# Nanobody design against a Porphyromonas levii tetratricopeptide repeat protein

The target is a tetratricopeptide repeat protein from Porphyromonas levii, possibly a single domain of it.

Target sequence: YPAESKEFKEVFDIAARLYPNEPVAIINASAADIEGGNYQAAIDRLSKLSNNSAALNNMGVAYAKLGDTARAIDCFNKAIELGSSEAMANLKELSE

Starting nanobody, numbered sequentially along the chain: EVQLVESGGGLVQAGGSLRLSCVASGITVESAILAWYRQPPGNERDWVATIIGKLRVEADSVKGRFTVSRDNAKNTLYLQMNSLEPEDTATYYCWDIENLIWGQGTLVTVSS

Computed backbone of the complex, before any changes:
């Protein structure tokens, strides 16, 4: 994940506005949303992507932070099927 | 070698109940991360339930009707399905998430 700072969060938000359909820009902005505690904003942003393991992982993290364990698991499972080792680690963390 | 074998599917009338079994070999069900999925005819696989340690979570679409559980002595994962509806008609699979291994599936048909 990128280093957390207010300036980095602002840069990622601006990049997502300029390139609203670019997956990397959307994923980076969602990570900044999550670091800032804006979990629903991250989910809304990531819902524009389909079949993307990084997006599914970040969506799962956001749902988990909101306490929606069922949706978090669904997201992590899909990300794992697409090869995400990060989603596997996050899924295991839910049970700890 | 990890193998998962589902059984218990069949034809049942709406409102009925079934219990599916997934017998595992090559892994220990107690420590595994296991899930039930279903694939309705002509559709994608949908998540149904997951068991991780003591955590048991069912999808919102089946919550209150389906229950995931396991029997560690028999190395078996179960799905208890109550109040079945025609929309529950699907092939049901168990999935070993860590090894990315699917069973061959068991067909459940719910008639109106």
């Amino acid at each position: 994940y990128p280093a957390e700072s207010k300036e980095f969060k602002e840069v990622f938000d601006i990049a997502a506005r300029l390139y609203p359909n670019e997956p990397v820009a959307i994923i980076n902005a969602s990570a900044a949303d999550i670091e800032g505690g804006n979990y629903q904003a991250a989910i809304d942003r990531l819902s524009k992507l389909s079949n993307n393991s990084a997006a599914l992982n970040n969506m799962g993290v956001a749902y988990a932070k909101l306490g929606d364990t069922a949706r978090a698991i669904d997201c992590f499972n899909k990300a794992i099927e697409l090869g995400s080792s990060e989603a596997m680690a996050n899924l295991k963390e839910l049970s700890e | 070698e990890v193998q998962l074998v589902e059984s218990g599917g069949g034809l049942v009338q709406a409102g009925g109940s079934l219990r599916l079994s997934c017998v595992a070999s090559g892994i220990t069900v107690e420590s595994a991360i296991l899930a039930w999925y279903r694939q309705p005819p002509g559709n994608e696989r949908d998540w149904v339930a997951t068991i991780i340690g003591k955590l048991r979570v069912e999808a919102d679409s089946v919550k209150g009707r389906f229950t995931v559980s396991r029997d560690n002595a028999k190395n078996t994962l179960y799905l208890q399905m109550n109040s079945l509806e025609p929309e529950d008609t699907a092939t049901y699979y168990c999935w070993d998430i860590e090894n990315l291994i699917w069973g061959q599936g068991t067909l459940v048909t719910v008639s109106s």

Every structure and binding outcome here is a computational prediction, not a measurement.

## CDR1 and CDR2

Against the target, the I33V+T50V+L55T variant is predicted to perform far worse than the baseline, which is the starting nanobody. In the baseline, Ile33 of CDR1 rests on target Lys92, while in CDR2 Thr50 meets target Ile73 and Leu55 covers target Leu94 and Ser95. The variant has no reliable pose, so these contacts cannot be followed. Shortening two hydrophobic side chains may remove needed packing, but no single mutation can be blamed.

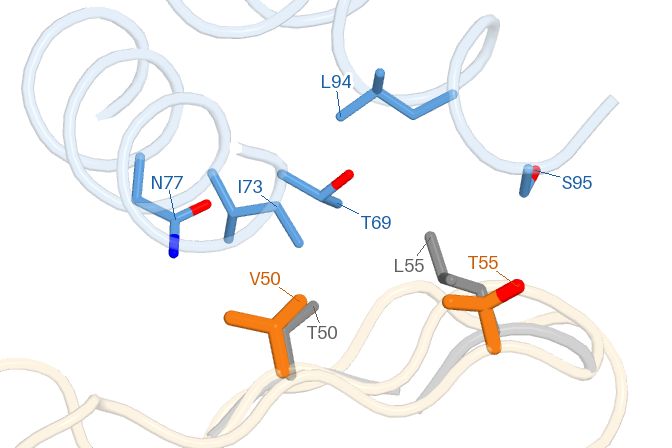
L55T and T50V, overlaid on the baseline pose near target Ile73, Leu94 and Ser95, with old side chains gray, new ones orange and target residues blue. In every panel, a dashed line is a polar contact in that particular model; the description keeps to bonds found in a majority of the models.

In silico, the affinity of T50F+I52T+L100V declines sharply relative to the baseline. Again the model cannot place the nanobody with confidence. Phenylalanine may crowd target Ile73, and threonine offers less hydrophobic surface where Ile52 of CDR2 lies on target Leu91 and Ser95. Leu100 of CDR3 only grazes target Ile80 to begin with.

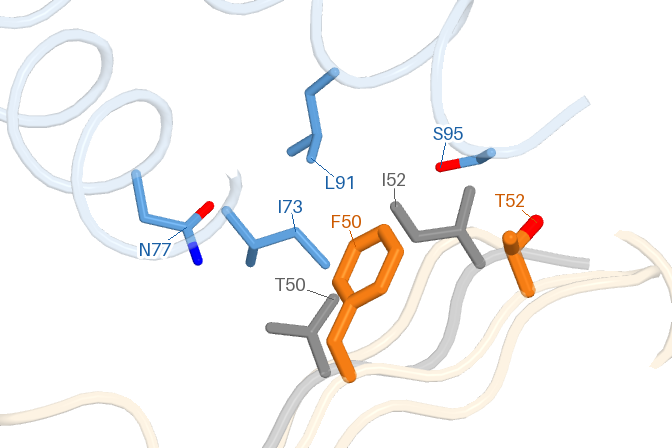
T50F and I52T beside target Ile73, Asn77, Leu91 and Ser95.

Between I33L+T50G and the baseline, the predicted binding advantage goes to the baseline. Leu33 still reaches target Lys92, but Gly50 has no side chain to hold against target Ile73. The binder also loses packing of Ile52 on target Ser95 and of Glu98 on target Met88. A gap at position 50 is a plausible cause, though the leucine may contribute.

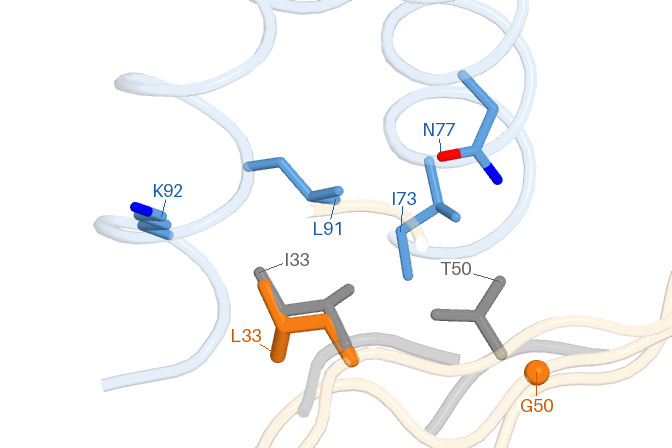
I33L and T50G with target Ile73, Asn77, Leu91 and Lys92.

For I33V+I52A, we'd expect weaker binding than the baseline's. Val33 keeps target Lys92 and adds Leu91, and the binder's Leu55 picks up target Ile73. Ala52, however, leaves target Leu91 and only brushes Ser95. The gains apparently do not make up for so short a side chain at position 52.

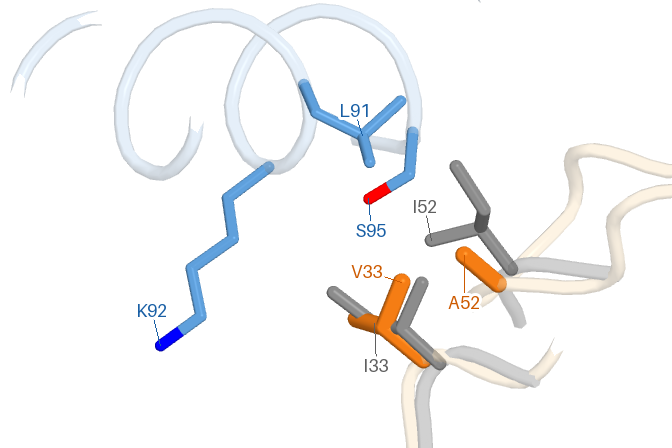
I33V and I52A facing target Leu91, Lys92 and Ser95.

## CDR3 and the patch around target Ile80

With I97M, the modelled hold on the target weakens. The binder's Ile97 sits against a hydrophobic patch formed by target Ile80, Met88 and Leu91. Met97 keeps only Leu91 from that patch and touches target Asn77, which the binder's Trp95 stops packing against. The flexible, unbranched chain seems to cover the patch less well.

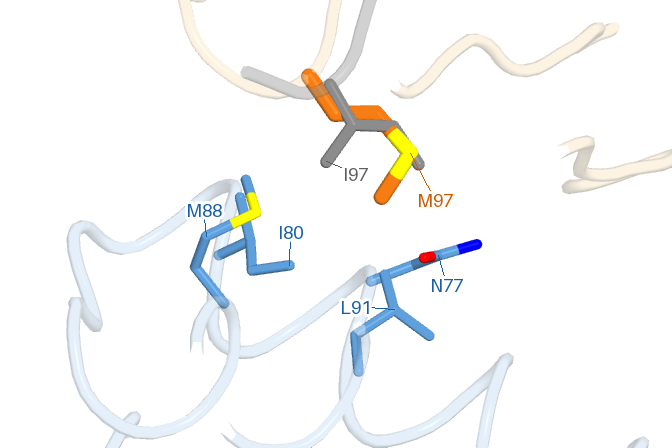
I97M among target Asn77, Ile80, Met88 and Leu91.

The L100I variant is predicted to perform worse against the target than the baseline. The binder's Leu100 has only a glancing contact with target Ile80, and Ile100 makes no consistent contact at all. So small a change at the interface does not readily explain the result.

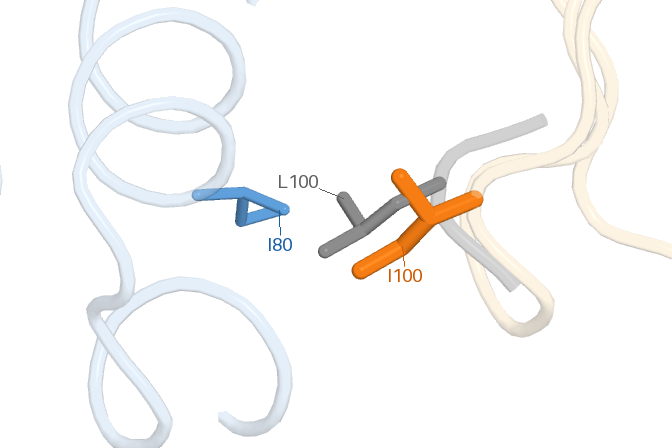
L100I next to target Ile80.

The computed affinity of I97Y improves over the baseline. Tyr97 retains target Ile80, Met88 and Leu91, and both packs against and hydrogen-bonds to target Asn77. A ring with a polar tip probably suits this boundary between hydrophobic and polar surface. Elsewhere, the binder's Trp47 gains target Asn77 and Val57 gains target Thr69, while Trp95 loses target Asn77 and Glu81 and Glu98 loses target Met88. The binder's Asp60 also comes near the like-charged target Asp68. I97Y becomes the baseline.

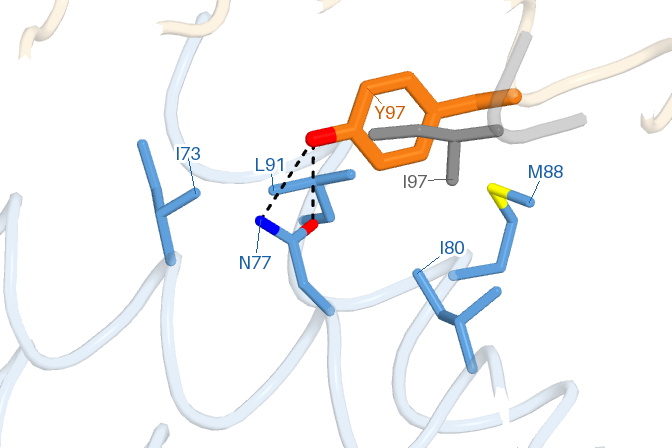
I97Y with target Ile73, Asn77, Ile80, Met88 and Leu91.

## CDR2 and its neighbours near target Leu91 and Ser95

Comparing G53K+R56A with the baseline, predicted binding favors the variant. Neither Gly53 nor Arg56 of CDR2 touches the target consistently. Lys53 now leans on target Ser95, while Ala56 remains out of contact. The added packing may help, but so might a change in loop shape, and the two mutations are not separated. Both are carried forward.

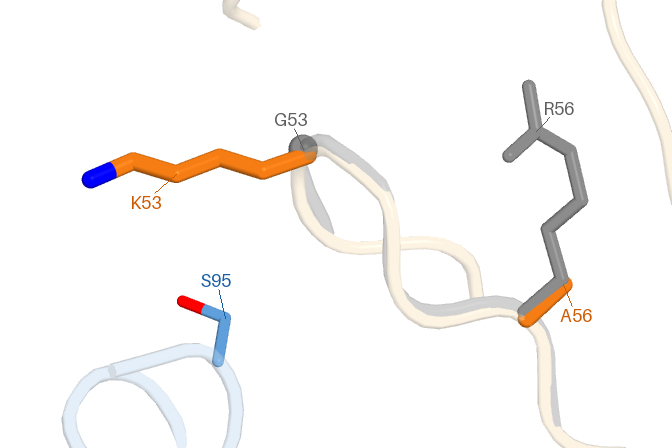
G53K and R56A near target Ser95.

For T50Q+I52Q+Y97I, we'd expect binding to be far stronger than the baseline's. Gln50 keeps the packing on target Ile73 and adds a hydrogen bond to target Asn77. Gln52 stays against target Leu91 and Ser95, and now hydrogen-bonds to Ser95 and the backbone of Leu91. Glutamine seems to fit both sites because its methylene groups pack while its amide reaches polar partners.

The restored Ile97 covers target Ile80 and Leu91, giving up tyrosine's contacts with Asn77 and Met88. The binder's Trp95 recovers target Asn77 and Glu81 and Ile33 gains target Leu91, while Trp47 and Val57 lose their recently added contacts. Gln50 may take over the tyrosine's hydrogen-bonding role, though no mutation is isolated here. All three enter the baseline.

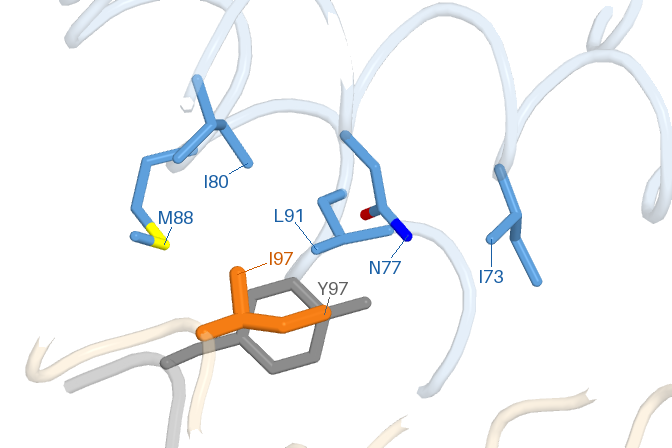
Y97I with target Ile73, Asn77, Ile80, Met88 and Leu91.

When I33L+L55M+E58Y is applied, binding is predicted to weaken greatly. Leu33 keeps target Lys92 but loses Leu91, and Met55 keeps target Ser95 but loses Leu94. Tyr58 in CDR2 only skims target Ala70, as the glutamate does. The binder's Asp60 moves away from target Asp68, yet any relief of repulsion seems outweighed by the lost hydrophobic packing.

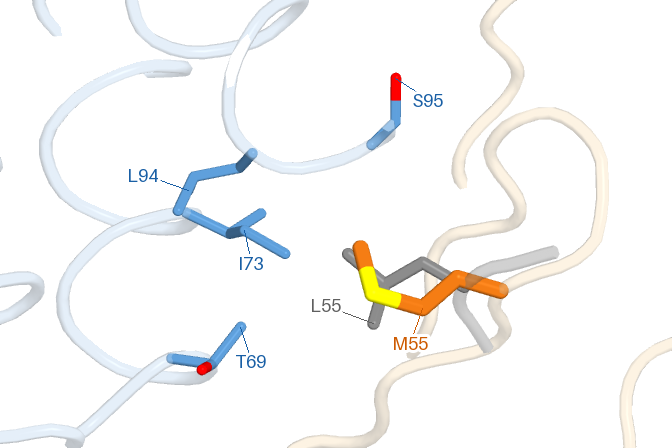
L55M beside target Thr69, Ile73, Leu94 and Ser95.

Against the target, I33P+Q52I is modelled as performing far worse than the baseline. Pro33 trades isoleucine's packing on target Leu91 and Lys92 for faint contact with Met88 and Leu91. Ile52 lies on target Lys92 and Ser95, away from Leu91, and its side chain cannot make glutamine's hydrogen bonds. Either loss could matter, and proline may also distort CDR1.

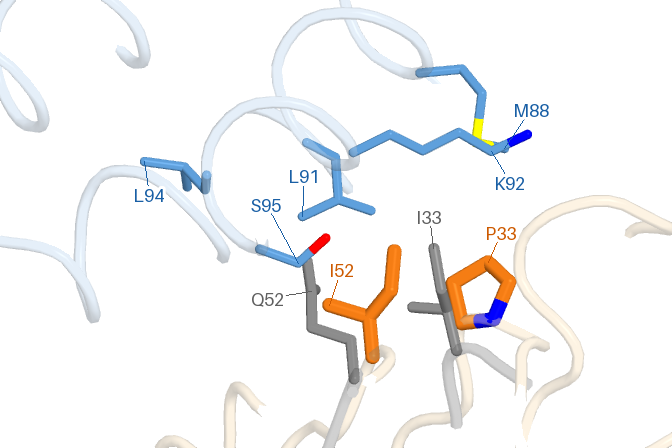
Q52I and I33P around target Met88, Leu91, Lys92 and Ser95.

In silico, the affinity of Q52N+L55V falls far below the baseline's. Each side chain becomes one carbon shorter. Asn52 still hydrogen-bonds to target Ser95, but loses its packing and the bond to the target's Leu91 backbone. Val55 touches target Ser95 without reaching Leu94. Although the binder's Ile97 regains target Met88, the result suggests that reach matters as well as chemical class.

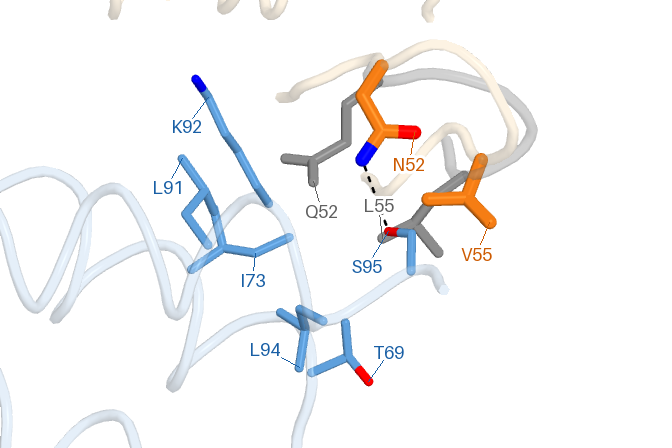
Q52N and L55V facing target Leu91, Lys92, Leu94 and Ser95.

## CDR2 along target Ala70, Ile73 and Leu94

In predicted binding, V57P loses out to the baseline. The binder's Val57 spans target Ala70 and Ile73, whereas Pro57 retains only Ile73. The like-charge approach of binder Asp60 to target Asp68 disappears, without rescuing the variant. The lost Ala70 contact or proline's constraint on the backbone may be responsible.

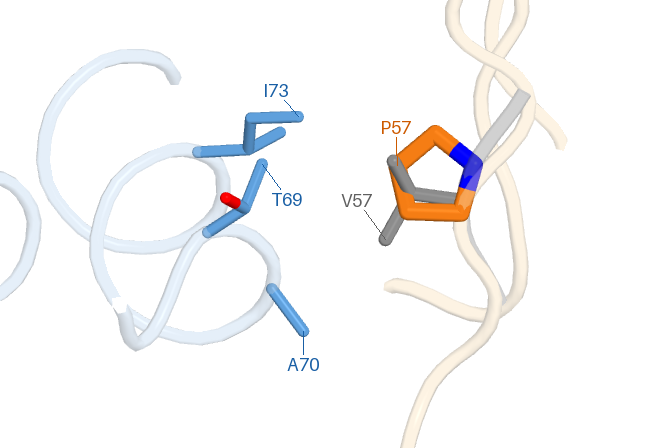
V57P near target Thr69, Ala70 and Ile73.

We'd expect K53Y+L55Q to bind far more weakly than the baseline. Tyr53 packs against target Ser95, which Lys53 only grazes in the current baseline. Gln55, in contrast, replaces leucine's packing on target Leu94 and Ser95 with marginal contacts to those residues and Thr69. Every replacement tried for Leu55 that yields a pose loses firm contact with Leu94, pointing to a preference for leucine, although each comes with other mutations.

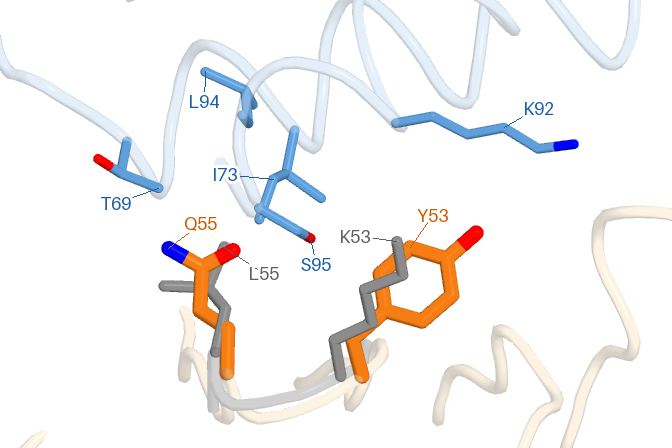
L55Q and K53Y with target Thr69, Ile73, Leu94 and Ser95.

With V57D+I97T, the predicted grip on the target loosens. Asp57 stays on target Ala70 and hydrogen-bonds to its backbone, but leaves Ile73. Thr97 keeps target Ile80 and loses Leu91. The new hydrogen bond, along with a contact between binder Leu55 and target Thr69, apparently cannot repay the hydrophobic packing given up.

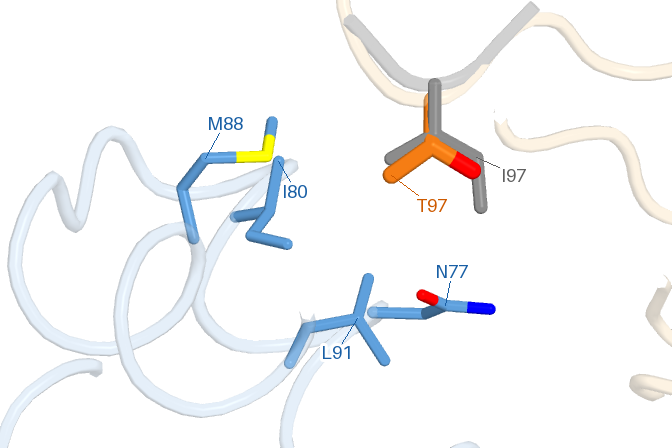
I97T among target Asn77, Ile80, Met88 and Leu91.

The Q52W+V57D variant is predicted to fare far worse against the target than the baseline. Trp52 rests on target Lys92 and Ser95, without glutamine's hydrogen bonds or its packing on Leu91. Asp57 here only brushes target Thr69, Ala70 and Ile73. The binder's Leu55 also loses target Leu94, and Ile97 loses target Leu91. Since the other V57D variant suffers less, the bulky ring may be displacing its neighbours, though the accompanying mutations differ.

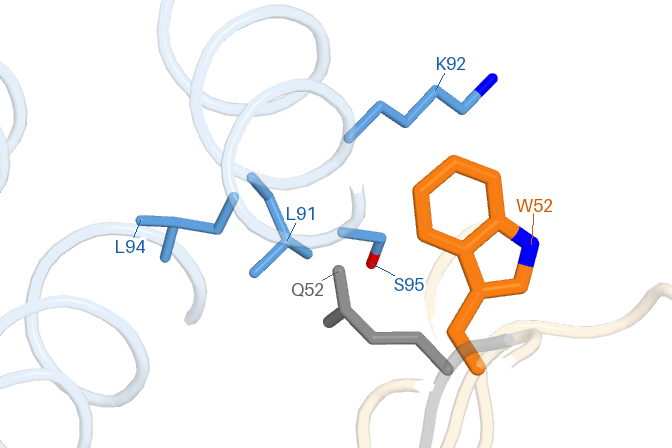
Q52W beside target Leu91, Lys92, Leu94 and Ser95.

## The best design

The best design overall is the starting nanobody with T50Q+I52Q+G53K+R56A, position 97 having returned to isoleucine. It has a confidently modelled interface and is predicted to bind far better than the start.

Final sequence: EVQLVESGGGLVQAGGSLRLSCVASGITVESAILAWYRQPPGNERDWVAQIQKKLAVEADSVKGRFTVSRDNAKNTLYLQMNSLEPEDTATYYCWDIENLIWGQGTLVTVSS

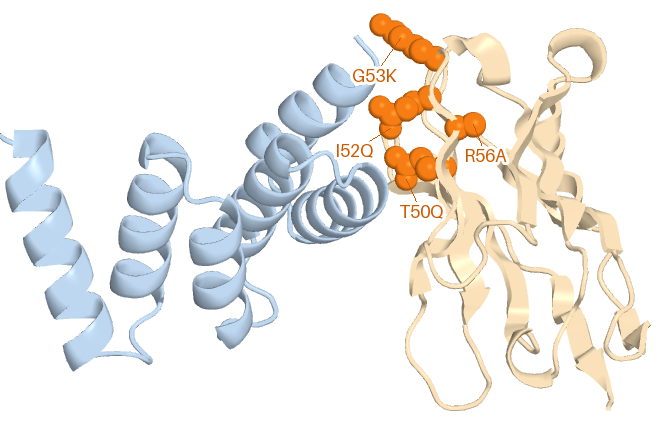
The whole final complex, with the target pale blue, the binder pale orange and side chains that differ from the start as orange spheres.

## What this target wants from a binder

The predictions favor hydrophobic packing on the target's helices, supplemented by hydrogen bonds that do not cost that packing. Glutamines at binder positions 50 and 52 illustrate this: Gln50 serves target Ile73 and Asn77, and Gln52 serves target Leu91 and Ser95. Their individual contributions remain unseparated.

Around them, the models favor branched hydrophobic side chains: Ile33 on target Leu91 and Lys92, Leu55 on target Leu94 and Ser95, Val57 on target Ala70 and Ile73, and Ile97 on target Ile80 and Leu91. Tyrosine is preferred at 97 in the starting context but is untested alongside the glutamines. Lys53, Ala56 and Leu100 belong to the favored design, though contacts say little about why.

Several contacting binder residues are never varied, so their importance is inferred from the structure alone. Framework Tyr37 hydrogen-bonds to target Asn77, Trp47 covers target Ala70, Ile73 and Asp74, and Trp95 covers target Asn77 and Glu81. Salt bridges join binder Asp60 to target Arg71, despite nearby Asp68, and binder Glu98 to target Lys92, with Glu98 also packing on target Met88.

The predictions disfavor methionine at 97, proline at 57 and isoleucine at 100, each tested alone. Combined mutations also argue against glycine or phenylalanine at 50, short side chains or tryptophan at 52, leucine or proline at 33, and polar replacements that sacrifice packing at 55, 57 or 97.